# Designing a nanobody against a lettuce S-protein homolog

The target, an S-protein homolog from Lactuca sativa: MCTHACITPKWDLDVINTISDDIFTLIKSRDNNLGNHTLPFNGNYHRSFGERVVGVTPFYSVWWGSRFQTLNLFNEDVEQNYCYIDGMHDSNCYWFVKPDGFYASAYPNPSGDKVYFVQHWN

The starting nanobody, numbered sequentially along its chain: EVQLVESGGGLVEAGGSLRLSCVASGLTSSILSMAWFRQVPGQEREFVSHIYWRSGKTYYADSVKGRFTISRDNAKNAMYLQMNELKPDDTAVYYCAARVRVSDDPYSPEEYDFWGQGTQVTVSS

The two are predicted to dock like this:
């Protein structure tokens, strides 16, 4: 961590399953397959990124039984719309997978006004 | 549904200034970002400027950096483009656009869900 006014573009991304059932995720970017992950109830997938570069904008595909969705896991839109904290240079982005859809927040235990609905299951 | 209405276009001498406005109505809580595009007849729409609605972070095409300033007033659901040091090459129909879904390419017109009808800006030499 910089001790002064330097900018440290760092991302911490979490995908948290809040469904009392397993979900299955495939996480990939244009240049990399980041793997398949089975998340049990309260299971968490965590990944840290340095600076953003071309080809590191990951998507995730998520299944819960016959339901599925594909979402941008991280990009500037996600940052600026859902994971933004005024005055901070580093960002933390928490995805909550729920029975009614997908939510995102800058906080790990957000209050209702700090968590944002992003998309339904298909 | 979001409706967008532009205003503020007109005729101005080179080196002059204009201020464009775009007022949004309808389901404005769904707006993720807004942008200005411009179009010369026979050409594709060209990105001019972009603002994230929640954060206020701004982006500009290289051709307008330092001369144009995008801003917003969330209370009025309005976006503005202050255009200074206008050049004949800035002559175009200017469109405001709103995006309500996440995108990897916010500079592409195809990623914008709602558009105004456009306002003409003409810069004479």
């Amino acid at each position: 961590m910089c001790t002064h006014a330097c900018i440290t573009p760092k991302w911490d991304l979490d995908v948290i399953n809040t469904i009392s059932d397993d979900i299955f995720t495939l996480i990939k970017s244009r240049d990399n397959n980041l793997g398949n992950h089975t998340l049990p109830f309260n299971g968490n997938y965590h990944r840290s990124f340095g600076e953003r570069v071309v080809g590191v904008t990951p998507f995730y595909s998520v299944w819960w039984g016959s339901r599925f969705q594909t979402l941008n896991l991280f990009n500037e839109d996600v940052e600026q719309n859902y994971c933004y904290i005024d005055g901070m240079h580093d960002s933390n982005c928490y995805w909550f997978v729920k029975p009614d859809g997908f939510y995102a927040s800058a906080y790990p235990n957000p209050s209702g006004d700090k968590v944002y609905f992003v998309q339904h299951w298909n | 549904e979001v409706q967008l209405v532009e205003s503020g276009g007109g005729l101005v001498e080179a080196g002059g200034s204009l201020r464009l406005s775009c007022v949004a109505s309808g389901l404005t809580s769904s707006i993720l970002s807004m942008a200005w595009f411009r179009q010369v007849p026979g050409q594709e729409r060209e990105f001019v400027s972009h603002i994230y609605w929640r954060s206020g972070k701004t982006y500009y095409a290289d051709s307008v950096k330092g001369r144009f300033t995008i801003s917003r007033d969330n209370a009025k659901n309005a976006m503005y483009l202050q255009m200074n040091e206008l050049k004949p090459d800035d002559t175009a129909v200017y469109y405001c656009a709103a995006r309500v879904r996440v995108s990897d390419d916010p500079y592409s017109p195809e990623e914008y869900d709602f558009w105004g009808q456009g306002t003409q800006v003409t810069v004479s030499s």

Every structure and every verdict on binding here comes from prediction, not measurement.

## Round 1: Y52N

What happens when Y52N puts a small amide in place of an aromatic ring in the binder's CDR2?

Result: The mutation is expected to hurt, so the starting design remains the template, the design on which mutations are made. Y52 lies against the target's helical residues E76, D77 and Q80 and hydrogen-bonds to D77. The variant has no reliable placement on the target, but asparagine is probably too short to cover that surface.

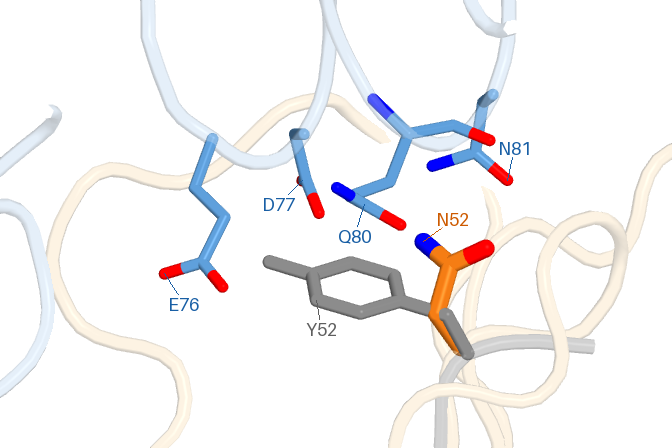
Y52N is shown with the old side chain in gray, the new one in orange, and target residues E76, D77, Q80 and N81 in blue. The close-ups each come from a single predicted structure, whose polar contacts are dashed; some don't hold up in repeat predictions, and the text doesn't count them.

## Round 2: L32F, R99Y, S103W

How does the binder fare with new aromatic rings, L32F in CDR1 and R99Y and S103W in CDR3?

Result: It scores far below the template, which stands. In the template, L32 touches target N81, R99 forms a salt bridge with target D77, and the S103 backbone hydrogen-bonds to target N75 and D77. The new contacts are uncertain. Lost charge pairing and crowding are both plausible causes.

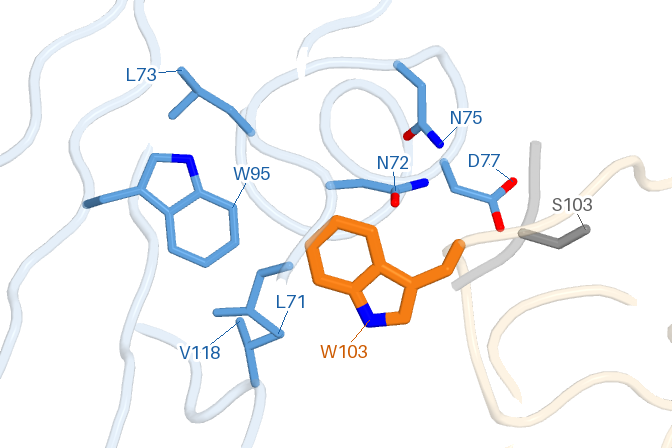
S103W is overlaid on the template's pose, near target N72, N75, D77 and W95.

## Round 3: L32Q, R54L, S55V

What if L32Q makes CDR1 more polar while R54L and S55V make CDR2 more hydrophobic?

Result: The combination underperforms badly in silico and is dropped. R54 hydrogen-bonds to target Y116 and the backbone of target Y84, and S55 to target Q80. Leucine and valine side chains cannot make such bonds, and glutamine may fit target N81 less well than L32 does. Without a dependable model of the complex, these remain inferences.

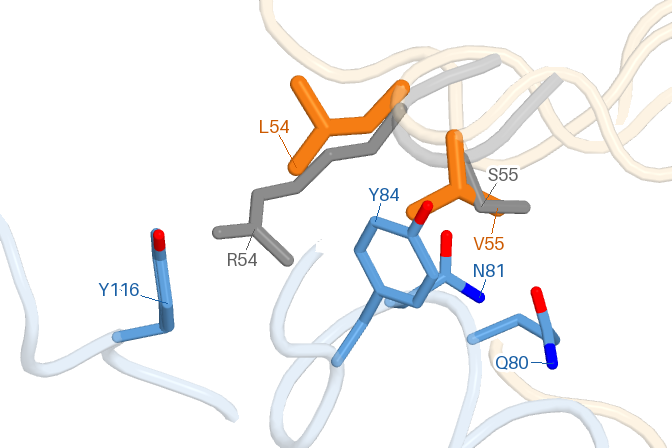
R54L and S55V are laid onto the template's pose beside target Q80, N81, Y84 and Y116.

## Round 4: Y52R, K57F

Can a ring and a positive charge trade places in CDR2, through Y52R and K57F?

Result: The exchange is expected to hurt greatly, and the template is kept. It removes both the Y52 ring and the salt bridge from K57 to target E76. Arginine might seem suited to the target's acidic E76 and D77, but no trustworthy arrangement emerges to show it pairing with them.

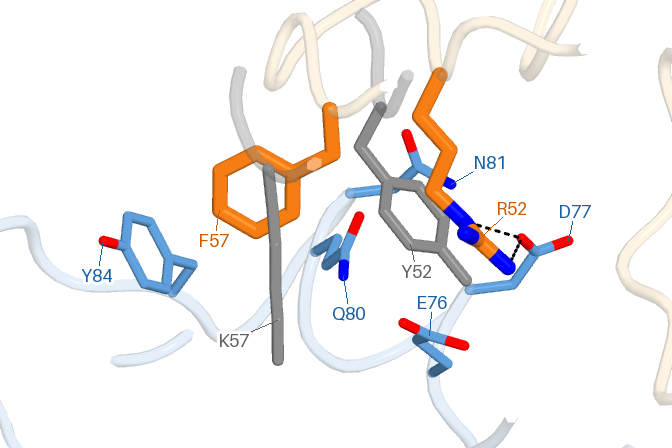
Y52R and K57F appear with target E76, D77, Q80, N81 and Y84.

## Round 5: Y52S, S55R, V102L

Suppose Y52S shrinks one binder side chain while S55R and V102L enlarge others. What follows?

Result: This variant scores below the template and is set aside. V102 originally rests against target N72 and D77, and S55 against target Y84, but where the replacements sit is unclear. Round 1 makes the loss of Y52 a likely contributor, though this round cannot apportion the cost.

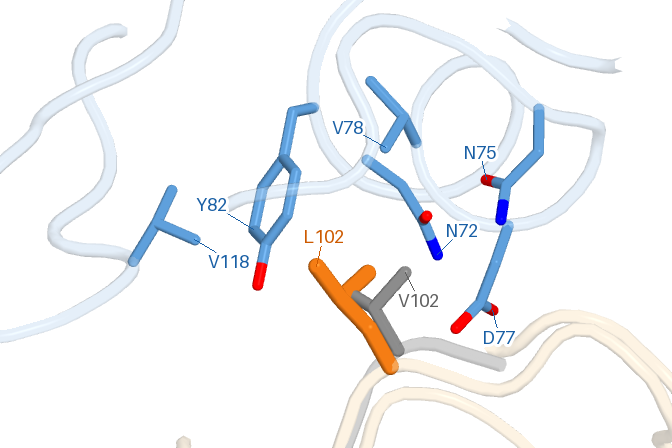
V102L is shown among target N72, D77, V78 and Y82.

## Round 6: S55R

What does S55R do by itself?

Result: It scores about level with the template and is not adopted. Like serine, arginine hydrogen-bonds to target Q80 and touches target Y84, and it also leans against Q80. The position evidently has room for a long side chain, which suggests that the cost in round 5 comes from the other mutations.

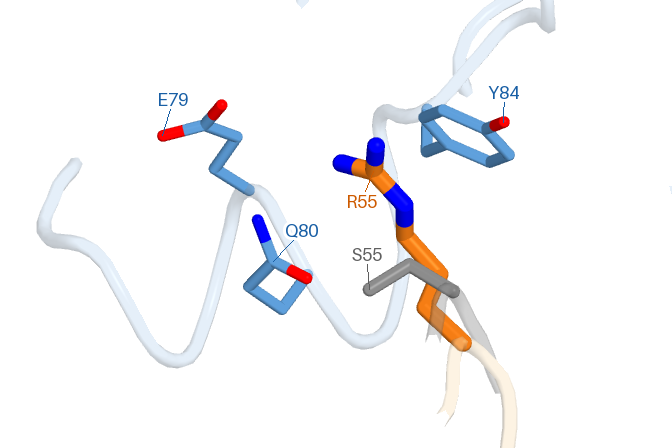
S55R sits beside target E79, Q80 and Y84.

## Round 7: L32Q, Y52N

Where does the binder stand with amides at both positions, L32Q and Y52N?

Result: It falls far below the template, and neither mutation is kept. The template's L32 and Y52 together cover target E76, D77, Q80 and N81, whereas the variant cannot be placed with confidence. Since the drop exceeds that of Y52N alone, L32Q seems to add a cost, perhaps by removing nonpolar surface from beside N81.

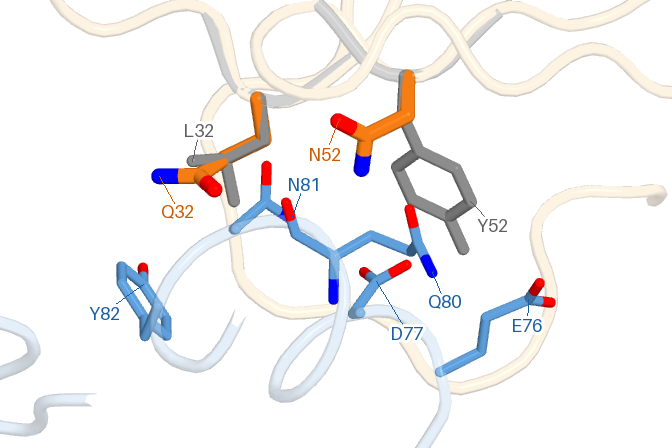
Y52N and L32Q are superposed on the template's pose, with target E76, D77, Q80, N81 and Y82.

## Round 8: S55T, V102I

S55T and V102I each add a single carbon to the binder. Does so small a change matter?

Result: The pair outperforms the template in silico and becomes the new template. T55 keeps serine's hydrogen bond to target Q80 and its contact with target Y84, and now nestles against Q80 too. I102 still meets target N72 and D77 while reaching V78 and Y82. Fuller packing probably explains the gain, though neither mutation is tested alone.

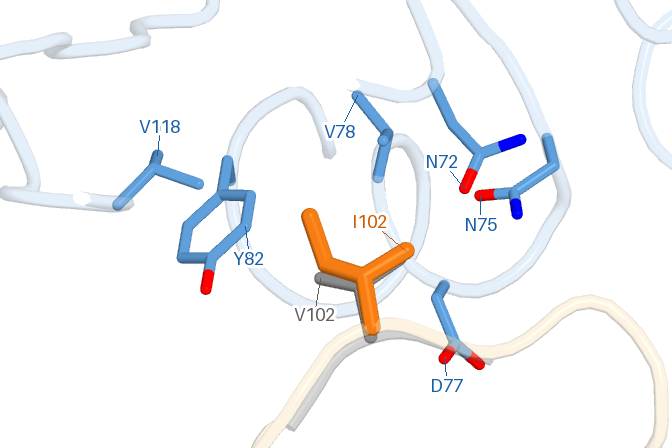
V102I is drawn with target N72, D77, V78 and Y82.

## Round 9: P106R

What comes of P106R, which replaces a CDR3 proline with arginine?

Result: The mutation is expected to help, and it joins the template. P106 has no consistent contact with the target, whereas R106 forms a salt bridge with target E76. The long, positive side chain apparently reaches an acidic group that proline cannot, extending the interface.

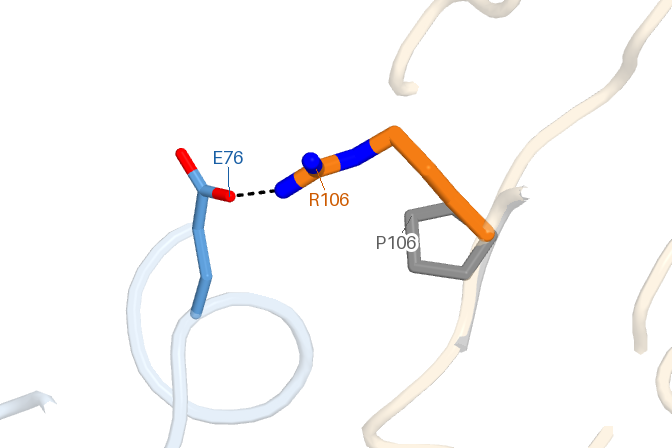
P106R is shown with target E76.

## Round 10: L32V, R54K, Y59F

How does the binder take the conservative mutations L32V, R54K and Y59F?

Result: It scores far below the template, so all are discarded. V32 retains target N81 but loses the contact that L32 now has with target Y82. K54 hydrogen-bonds to target Y116 and touches N81, but lacks arginine's bonds to the target backbone at N81 and Y84. F59 still meets target E76, without the hydroxyl that bonds to it, and binder I102 loses target N72. Several modest losses probably add up.

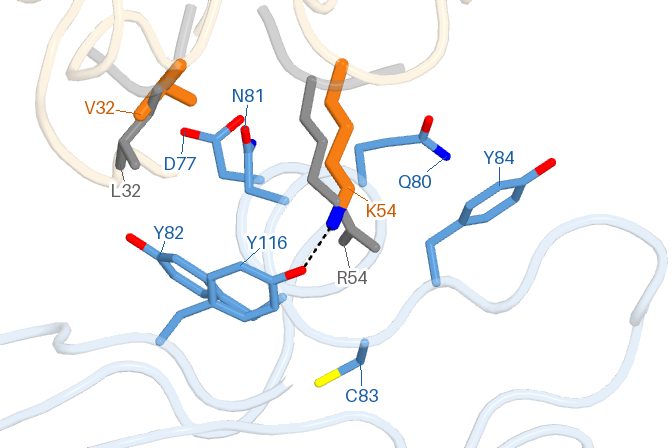
R54K and L32V appear near target N81, Y82, Y84 and Y116.

## Round 11: Y59H, R99K, R101Q

And what of Y59H in CDR2, together with R99K and R101Q in CDR3?

Result: This set scores above the template and is carried forward. H59 keeps the hydrogen bond to target E76, though not tyrosine's packing. K99 preserves the salt bridge to target D77, which Q101, like R101, only grazes. Binder K57 gains packing against E76, while I102 loses target N72 and V78. These contacts do not clearly explain the gain.

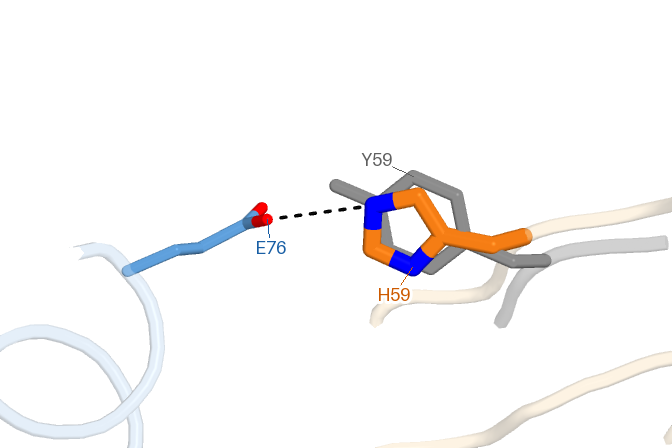
Y59H is drawn next to target E76.

## Round 12: Y52T, R54W

What happens if Y52T removes a ring from CDR2 and R54W adds one nearby?

Result: Together they are expected to hurt severely, leaving the template unchanged. There, Y52 still spans the target helix, while R54 bonds to the backbone of target N81 and lies along target Y116. The variant's position is unresolved, but threonine probably covers too little, and tryptophan may not reproduce arginine's flexible reach.

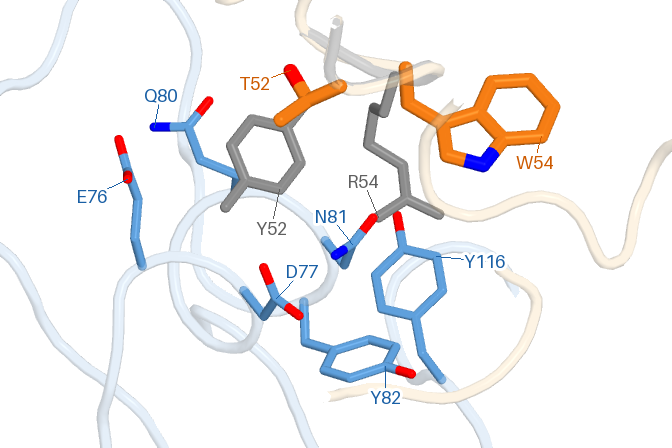
R54W and Y52T are overlaid on the template's pose, near target E76, D77, Q80, N81 and Y116.

## Round 13: W53R, K57Y

Does moving a positive charge along CDR2, with W53R and K57Y, make a difference?

Result: The variant roughly ties with the template, which stays. Neither W53 nor R53 engages the target steadily. Y57 lies against target E76 and Q80 as lysine does, but gives up the salt bridge, while binder Y52 gains a hydrogen bond to E76. That bond may offset the loss.

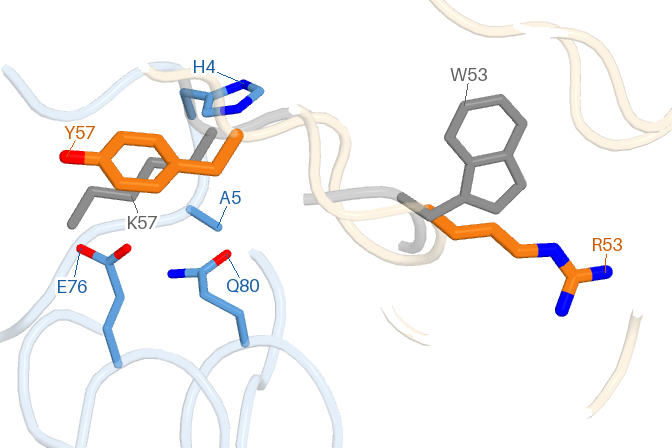
K57Y and W53R are shown with target H4, A5, E76 and Q80.

## Round 14: K57Y

How does K57Y fare alone?

Result: It is expected to make little difference and is not retained. Packing against target E76 and Q80 again survives, and Y52 again bonds to E76. The charge at binder position 57 thus looks dispensable in this template, with no need for W53R to compensate.

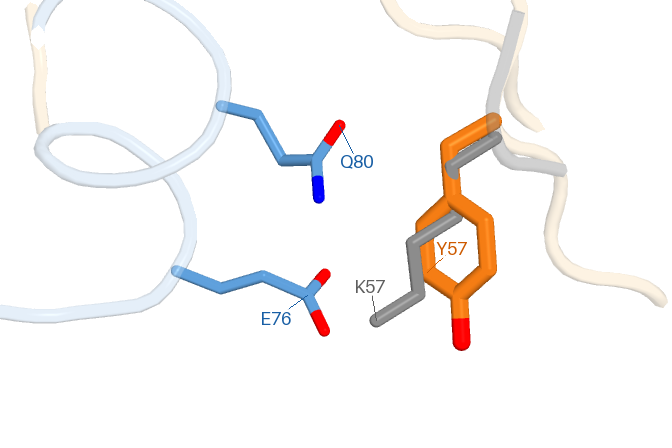
K57Y sits beside target E76 and Q80.

## Round 15: Y52K, I102Q, R106S

What is the effect of giving the binder the polar replacements Y52K, I102Q and R106S?

Result: The variant underperforms by a wide margin in silico and is dropped. It removes the Y52 ring, the isoleucine touching target D77 and Y82, and the arginine paired with target E76. No reliable complex is predicted, but rounds 1 and 9 suggest that losing Y52 and R106 each contributes.

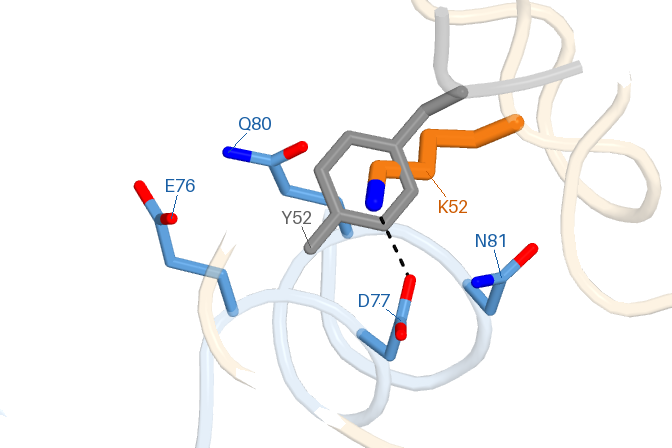
Y52K appears with target E76, D77, Q80 and N81.

## What this target wants from a binder

The best design is the template from round 11, carrying S55T, Y59H, R99K, R101Q, V102I and P106R. It scores far above the start, and its interface is predicted with moderate confidence.

Its sequence: EVQLVESGGGLVEAGGSLRLSCVASGLTSSILSMAWFRQVPGQEREFVSHIYWRTGKTHYADSVKGRFTISRDNAKNAMYLQMNELKPDDTAVYYCAAKVQISDDRYSPEEYDFWGQGTQVTVSS

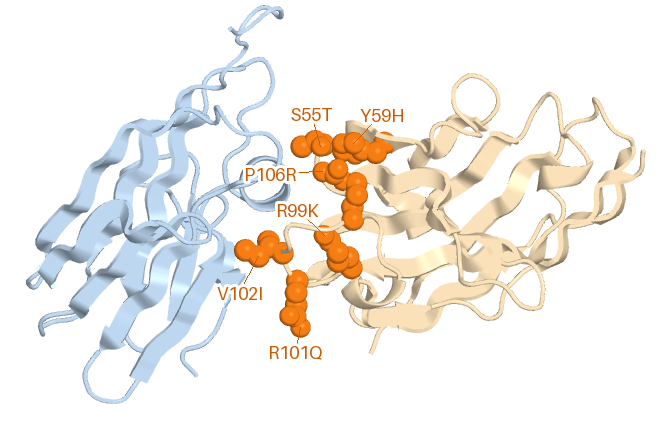
The final complex shows the target in pale blue and the binder in pale orange, with side chains that differ from the start as orange spheres.

The predictions favor a binder that covers the target helix from E76 to Y82 and meets its acidic residues with positive charges and hydrogen bonds. Binder R106 and H59 engage target E76, and K99 pairs with target D77. Binder Y52 lies across both acids, and every variant replacing it scores lower, although only Y52N is tested alone.

Around this center, the favored design places hydrophobic L32 and I102 against target Y82, and a hydrogen-bonding side chain at position 55 beside target Q80. Binder R54 reaches the target's N81 backbone and Y116. The S103 backbone bonds to target N75 and D77, and D104, never mutated, bonds to target T57, N72 and N75. There is some latitude, since binder positions 53 and 55 accept arginine and position 57 accepts tyrosine.

The predictions argue against replacing Y52 or giving up R106. On the weaker evidence of combined mutations, they also disfavor changing L32 or R54, removing the hydrogen-bonding group at position 59, and putting bulky rings at positions 99 and 103.